# Side-chain swaps in a nanobody against an ArsR family regulator

The target is an ArsR family transcriptional regulator from an unclassified Aquabacterium.

Target sequence: MNVSASVAKIVGVLSCYLRQNPLASDTLVGIAQWWLKSDEVSLVDLAHALKQMEQAGVIEASNAADGQVRYRRTGLNAKVDEALDRFIADS

Starting nanobody, numbered sequentially along the chain: EVQLQESGGGLVQAGGSLRLSCAASGSISSVDTAGWYRQAPGKQREVVAVIFSDGDTDYVDSVKGRFTISRDNAKNTVYLQMNSLKPEDTAVYYCNVATFRYGPHQEWGKGTLVTVSS

Structure prediction before any mutation:
């Protein structure tokens, strides 16, 4: 399997999740467990997917009050919605 | 588990203001993200505003500049200040929180009705 194909699949699943759950915020491990609902996802591939989405301006990392790094969508506006929709369509 | 109680809804004239409160109980020290959604009759529930544990906030375009979300962690309370209200803001408003230990679930309040008359 091509690593790029797996990363594109993950990007699509995460984008759909964030469209349906605009307040979602979790750590890398939490995203693998709860957003992707898969114990078989490579954390390396997940990290690549998150990097791609961060570069596209749809996801951001932040330091939560518990000291953990968490990922969340960058905004509730239509621009972010449209970018997420493009990722869903391209996956 | 966190339980949520919204208050502050009511009937208000267009152009008026309301302040909604959401009191959280239970193991609230782990609240990461809080927000407000609203649901008008016959429509899907839509997000309105979010506040993160780092204090950052955001809003859906239709309320930006009119609504302000805030939180008081010491009181375990989230607020939504709604100014310049319009009839299209009429909805049941729901508080929602996500905690640091959870699955895809969110904790929801029972809602508070806001009616904006012309």
């Amino acid at each position: 399997m091509n690593v790029s194909a797996s990363v594109a699949k993950i990007v699509g699943v995460l984008s759909c999740y964030l469209r349906q759950n605009p307040l979602a915020s979790d750590t890398l491990v939490g995203i693998a467990q709860w957003w992707l609902k898969s114990d078989e996802v490579s954390l390396v591939d997940l990290a690549h997917a998150l990097k791609q989405m961060e570069q596209a301006g749809v996801i951001e990392a932040s330091n939560a009050a518990d000291g953990q790094v968490r990922y969340r969508r960058t905004g509730l506006n239509a621009k972010v919605d449209e970018a997420l929709d493009r990722f869903i369509a391209d996956s | 588990e966190v339980q949520l109680q919204e208050s502050g809804g009511g009937l208000v004239q267009a152009g008026g203001s309301l302040r909604l409160s959401c009191a959280a109980s239970g193991s609230i020290s782990s609240v990461d993200t809080a927000g407000w959604y609203r649901q008008a009759p016959g429509k899907q529930r839509e997000v309105v505003a979010v506040i993160f544990s780092d204090g950052d906030t955001d809003y859906v375009d239709s309320v930006k500049g009119r609504f302000t979300i805030s939180r008081d962690n010491a009181k375990n309370t989230v607020y939504l200040q709604m100014n310049s209200l319009k009839p299209e803001d009429t909805a049941v408003y729901y508080c929602n929180v996500a905690t640091f230990r959870y699955g895809p679930h969110q904790e929801w309040g029972k809602g508070t009705l806001v009616t904006v008359s012309s």

The structures here are computed, so every effect on binding is a prediction rather than a measurement.

1. Y59A+Y102R changes two binder tyrosines that only graze the target, Y59 in CDR2 at L76 and Y102 in CDR3 at W34. The variant comes out behind the starting design in the prediction. A59 still grazes target L76, while R102 finds no lasting partner. Binder D32 even gains a salt bridge to target R70, so the contacts do not readily explain the setback.

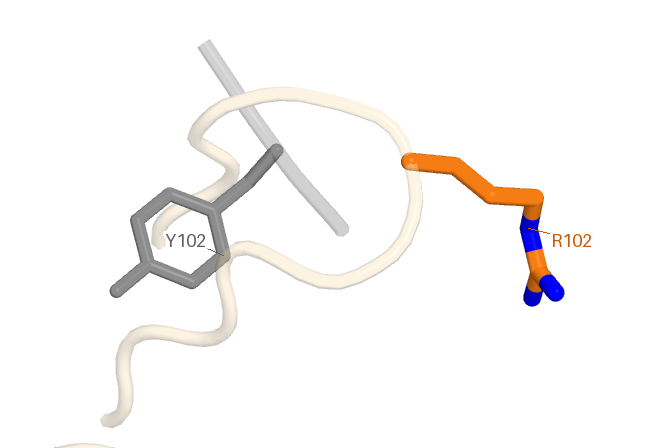
Y102R with the old binder laid onto the new pose, old side chain gray and new orange; target residues, blue in these close-ups, are too distant to appear here. Only one of the repeated predictions is pictured each time, with dashes for its possible hydrogen bonds; the text goes by what most predictions agree on, which may be fewer bonds.

2. G35V replaces a CDR1 glycine that lightly touches target L23. This is expected to hurt badly. The model can no longer place the binder with confidence, possibly because a branched side chain crowds L23 or disturbs the nanobody's own packing.

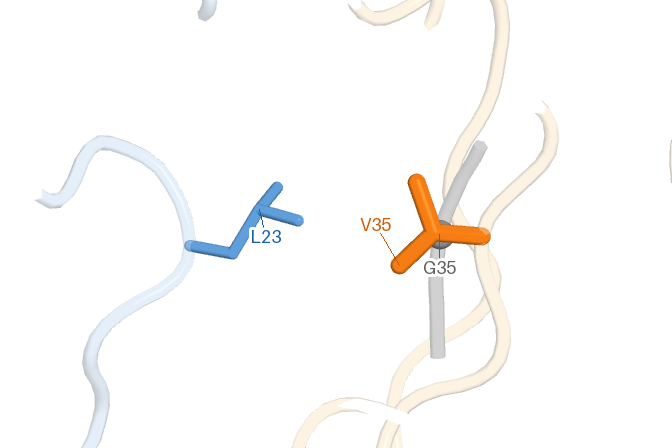
G35V beside target L23.

3. F52S+Y59A removes two CDR2 rings: F52 rests against target R72, and Y59 brushes target L76. The pair falls far behind in the prediction, with no reliable binding pose. Since variant 1 kept a pose with Y59A, the likelier cause is losing the flat surface that F52 offers the arginine.

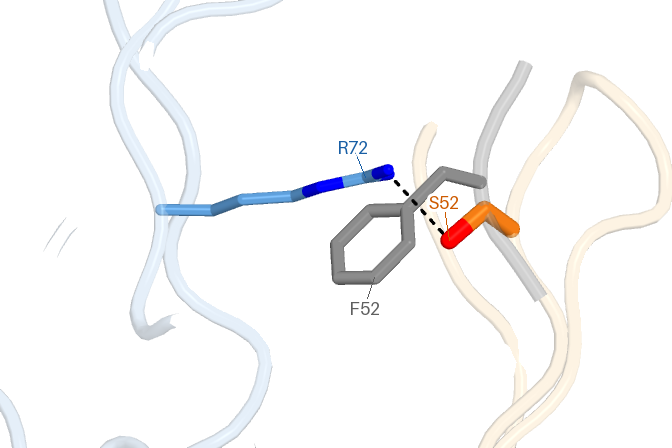
F52S beside target R72.

4. D32S+S53T+D58E spans CDR1 and CDR2. Binder D32 grazes target R70, S53 has no stable partner, and D58 hydrogen-bonds to the backbone of target L76. The combination is expected to reduce affinity. S32 loses contact, and T53 just reaches target A65. E58 trades the hydrogen bond for packing against target G75 and L76 and sits near target E60, so repulsion between acids may contribute.

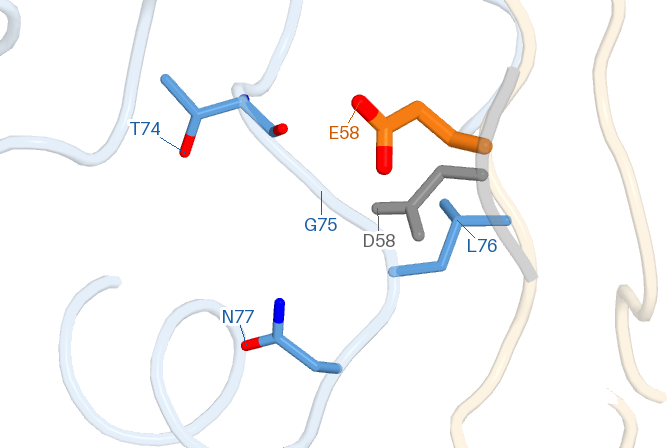
D58E with target T74, G75, L76 and N77.

5. F52Y+A98G adds a hydroxyl to the ring lying against target R72 and trims a CDR3 alanine with no persistent target contact. It comes out ahead in the prediction and becomes the best design so far. Y52 keeps the R72 packing, G98 stays unengaged, and binder S53 and F100 now both meet target A65. The loops may settle more snugly, though neither swap can be credited alone.

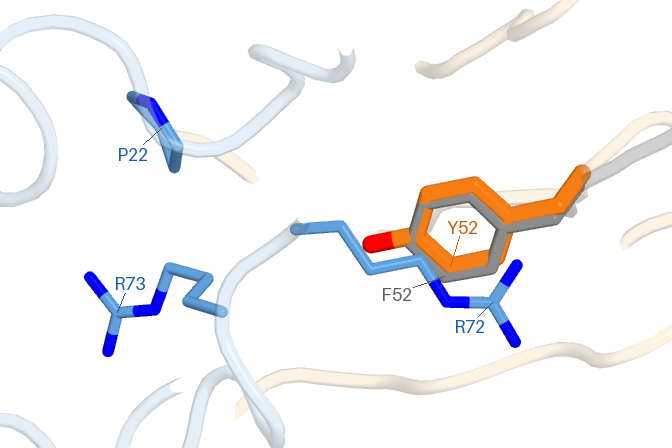
F52Y with target P22, R72 and R73.

6. Y52F+H105T takes that hydroxyl off the ring beside target R72 and replaces a CDR3 histidine with no lasting target contact. A large drop in affinity is expected. F52 still lies against R72 and T105 has no partner, but binder F100 loses its packing with target A65 and a backbone hydrogen bond to target R70. This fits a preference for tyrosine at 52, although H105T could also alter the shape of CDR3.

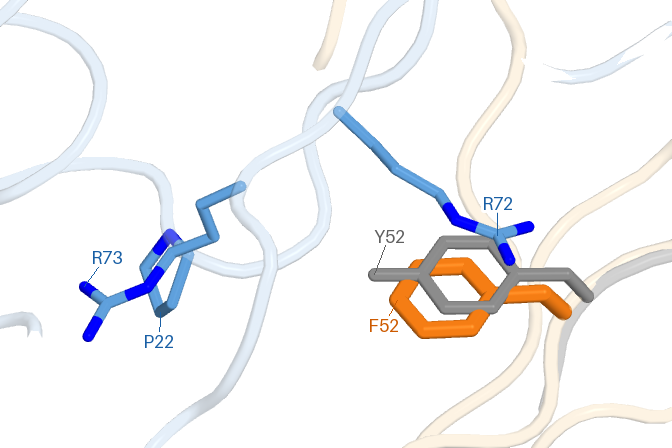
Y52F with target P22, R72 and R73.

7. G35P+D54N+Y102W alters all three CDRs. Binder G35 skims target L23, D54 forms a salt bridge with target R72, and Y102 leans on target W34. The swaps are expected to hurt. P35 presses against L23, but the pose shifts, N54 and W102 hold no stable contacts, and framework Y37 leaves target P22 and L23. New contacts from CDR3 to target D26 apparently cannot make up for these losses.

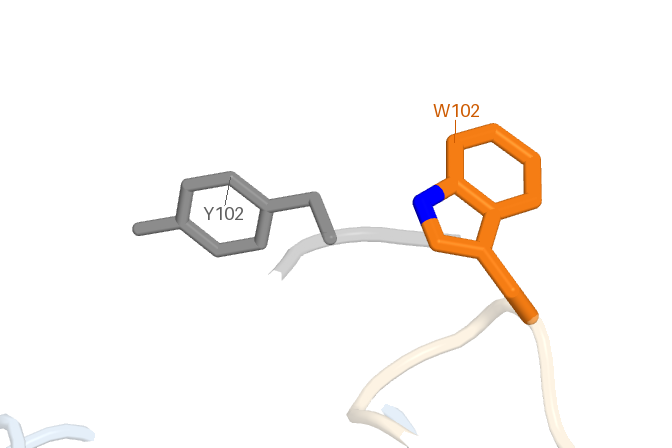
Y102W with the old binder laid onto the new pose and no target residue near enough to draw.

8. V50F+Y52D+D58H changes three CDR2 residues: V50 sits against target L23 and L76, Y52 against target R72, and D58 against target G75. The variant comes out far behind in the prediction, and no dependable pose emerges. Phenylalanine may be too large for the space by the leucines, and aspartate, like serine earlier, removes the ring at 52.

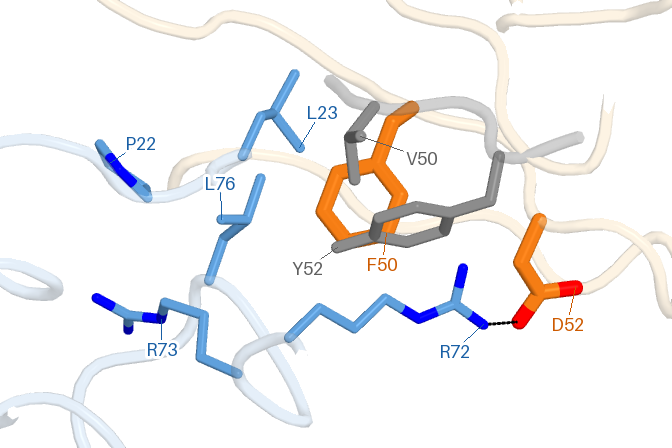
V50F and Y52D with target P22, L23, R72, R73 and L76.

9. In D56E+D58R+Y102G, the outgoing D56 in CDR2 pairs with target R72 but also lies near the like-charged target E60. Binder D58 contacts target G75, and Y102 contacts target W34. The variant is expected to enhance affinity and becomes the best design so far. R58 forms a salt bridge with target E60, hydrogen-bonds to the backbone of target T74, and lies along target G75 and L76. E56 only grazes R72, and G102 skims target Y17 and N21. Arginine plausibly suits this acidic spot where glutamate did not, despite the nearby positive R72, but its effect is not isolated.

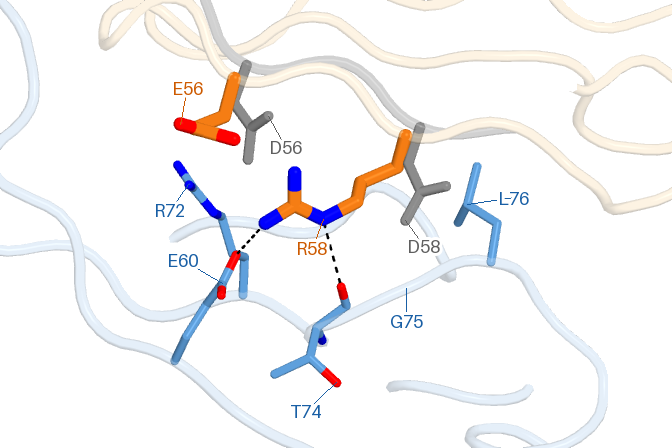
D58R and D56E with target E60, R72, T74, G75 and L76.

10. S30A+T99S changes a CDR1 serine that brushes target D66 and a CDR3 threonine sharing a backbone-to-backbone hydrogen bond with target S25. The prediction is about level, and the swaps are not kept. A30 lightly touches target A65 and D66, while S99 has no consistent contact. That hydrogen bond may contribute little, or its loss may be offset.

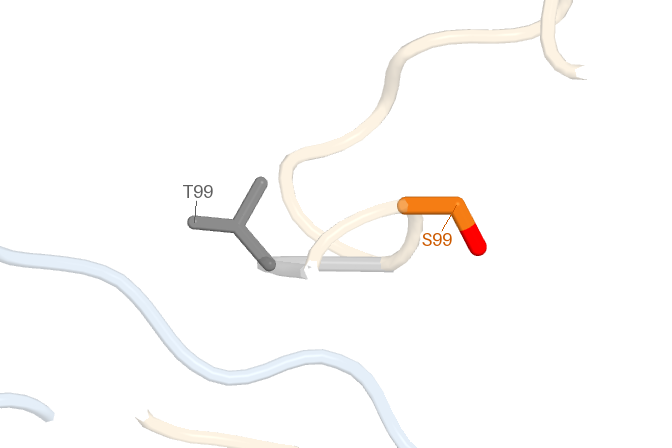
T99S with the old binder laid onto the new pose and no target residue within drawing range.

11. Q106R puts a charge at a CDR3 position with no regular target contact. Affinity is expected to stay about the same, so Q106 remains. R106 finds no partner either, which probably explains the indifference, although a few contacts rearrange elsewhere.

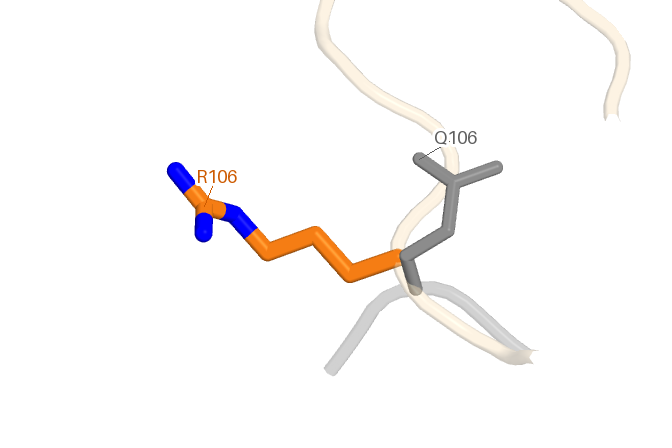
Q106R, with no target residue close enough to show.

12. G35P+D54L+F100W replaces the binder glycine grazing target L23, the aspartate paired with target R72, and a CDR3 phenylalanine resting on L23. It is expected to reduce affinity sharply. In a shifted pose, P35 meets target L23, L54 meets target N63, and W100 meets target S25. Binder E56 picks up a salt bridge to R72, but binder D32 loses its hold on target S25, A64 and R70. Both G35P variants shift the pose, yet both also remove D54, so the causes cannot be separated.

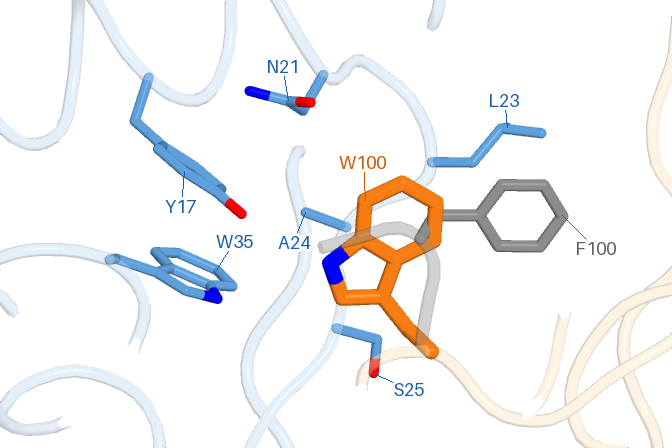
F100W with target Y17, N21, L23, A24, S25 and W35.

13. T33I+G102M enlarges two lightly engaged binder residues, T33 in CDR1 near target L23 and S25, and G102 near target Y17 and N21. The variant lands far behind in the prediction and cannot be placed reliably on the target. Position 102 has held large residues without losing the pose, which makes crowding by isoleucine at 33 the stronger suspect.

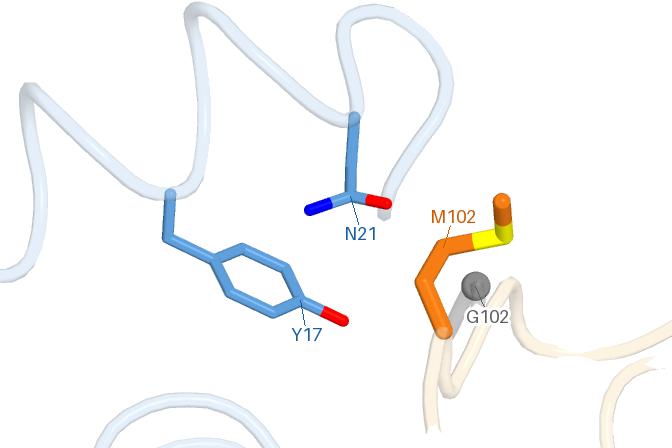
G102M with target Y17 and N21.

14. T33S removes a methyl group from the same threonine, which skims target L23 and S25. This swap is expected to help and gives the best design so far. S33 hydrogen-bonds to the backbone of L23, and binder Y52 gains packing against S25. Without the methyl, the hydroxyl probably has room to turn toward the target's main chain.

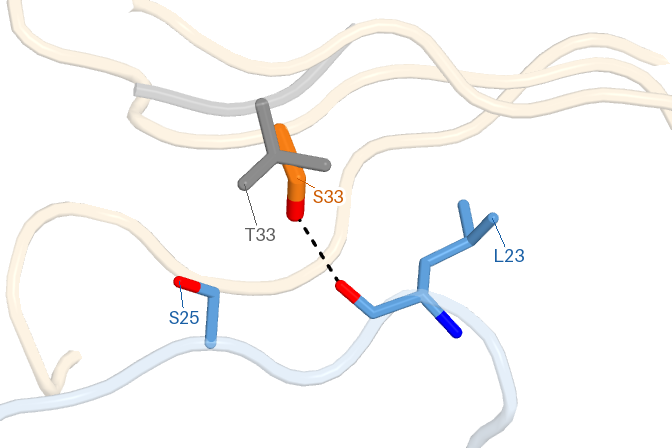
T33S with target L23 and S25.

15. D32Y+R101L removes two binder charges. D32 hydrogen-bonds to target S25 and rests against target R70, while R101 in CDR3 sits near that same positive R70. The pair comes out behind in the prediction. Y32 keeps the R70 packing but loses the hydrogen bond, and L101 reaches target W34. Losing a small acidic partner for S25 and R70 may cost more than relieving the repulsion gains.

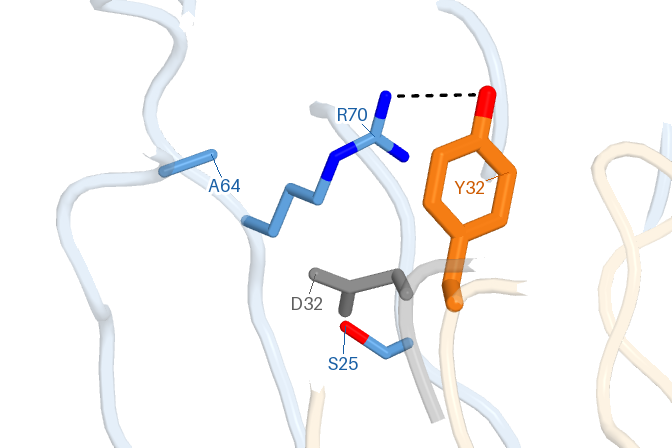
D32Y with target S25, A64 and R70.

16. S53F+G102N changes a CDR2 serine hydrogen-bonded to the backbone of target A65, plus the CDR3 glycine now brushing target D26 and W34. It is expected to hurt. F53 lies against target S62 and A64 without that bond, N102 merely grazes W34, and binder D32 loses its hydrogen bond to target S25. The added packing and a new bond from binder D54 to target S62 seem insufficient to compensate.

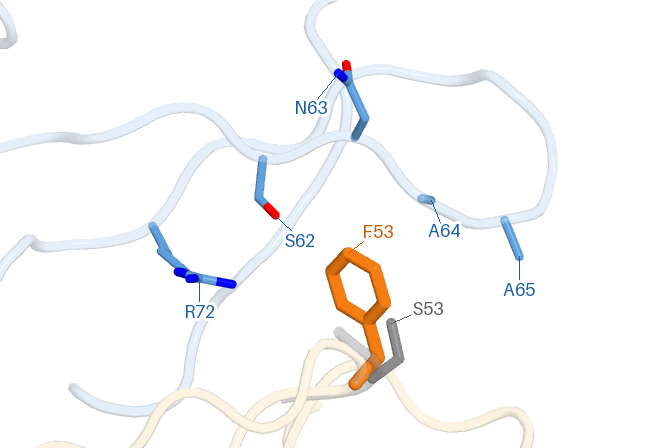
S53F with target S62, N63, A64, A65 and R72.

The best design overall is variant 14, which carries T33S+F52Y+D56E+D58R+A98G+Y102G and comes out far ahead of the start in the prediction, with a confidently modelled interface.

Final sequence: EVQLQESGGGLVQAGGSLRLSCAASGSISSVDSAGWYRQAPGKQREVVAVIYSDGETRYVDSVKGRFTISRDNAKNTVYLQMNSLKPEDTAVYYCNVGTFRGGPHQEWGKGTLVTVSS

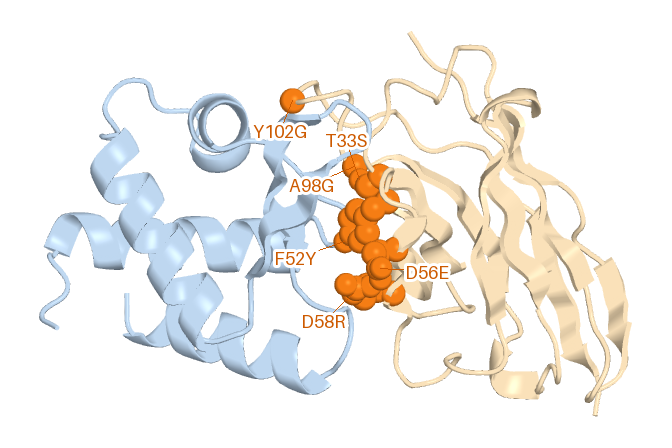
The whole final complex, target pale blue and binder pale orange, with side chains that differ from the start as orange spheres.

For this target, the predictions favor a hydrophobic patch of binder Y37, V47 and V50 over target P22, L23 and L76. Beside it, they favor an aromatic ring at binder position 52, preferably tyrosine, and an acid at 54, both engaging target R72. Arginine at binder position 58 supplies the length and charge to reach target E60 and the loop from T74 to L76.

Small polar binder residues suit the nearby target loops: D32 bonds to S25, S33 to the L23 backbone, and S53 to the A65 backbone. Only T33S shows its predicted benefit in isolation; the other retained swaps arrive in groups.

The predictions argue against replacing binder G35, losing the ring at 52, or placing an acid close to target E60. Extra bulk at binder positions 32, 33, 50 and 53 also looks unfavorable, though that evidence comes from combined swaps. Binder positions 30, 99 and 106 tolerate the changes tried, with no expected gain.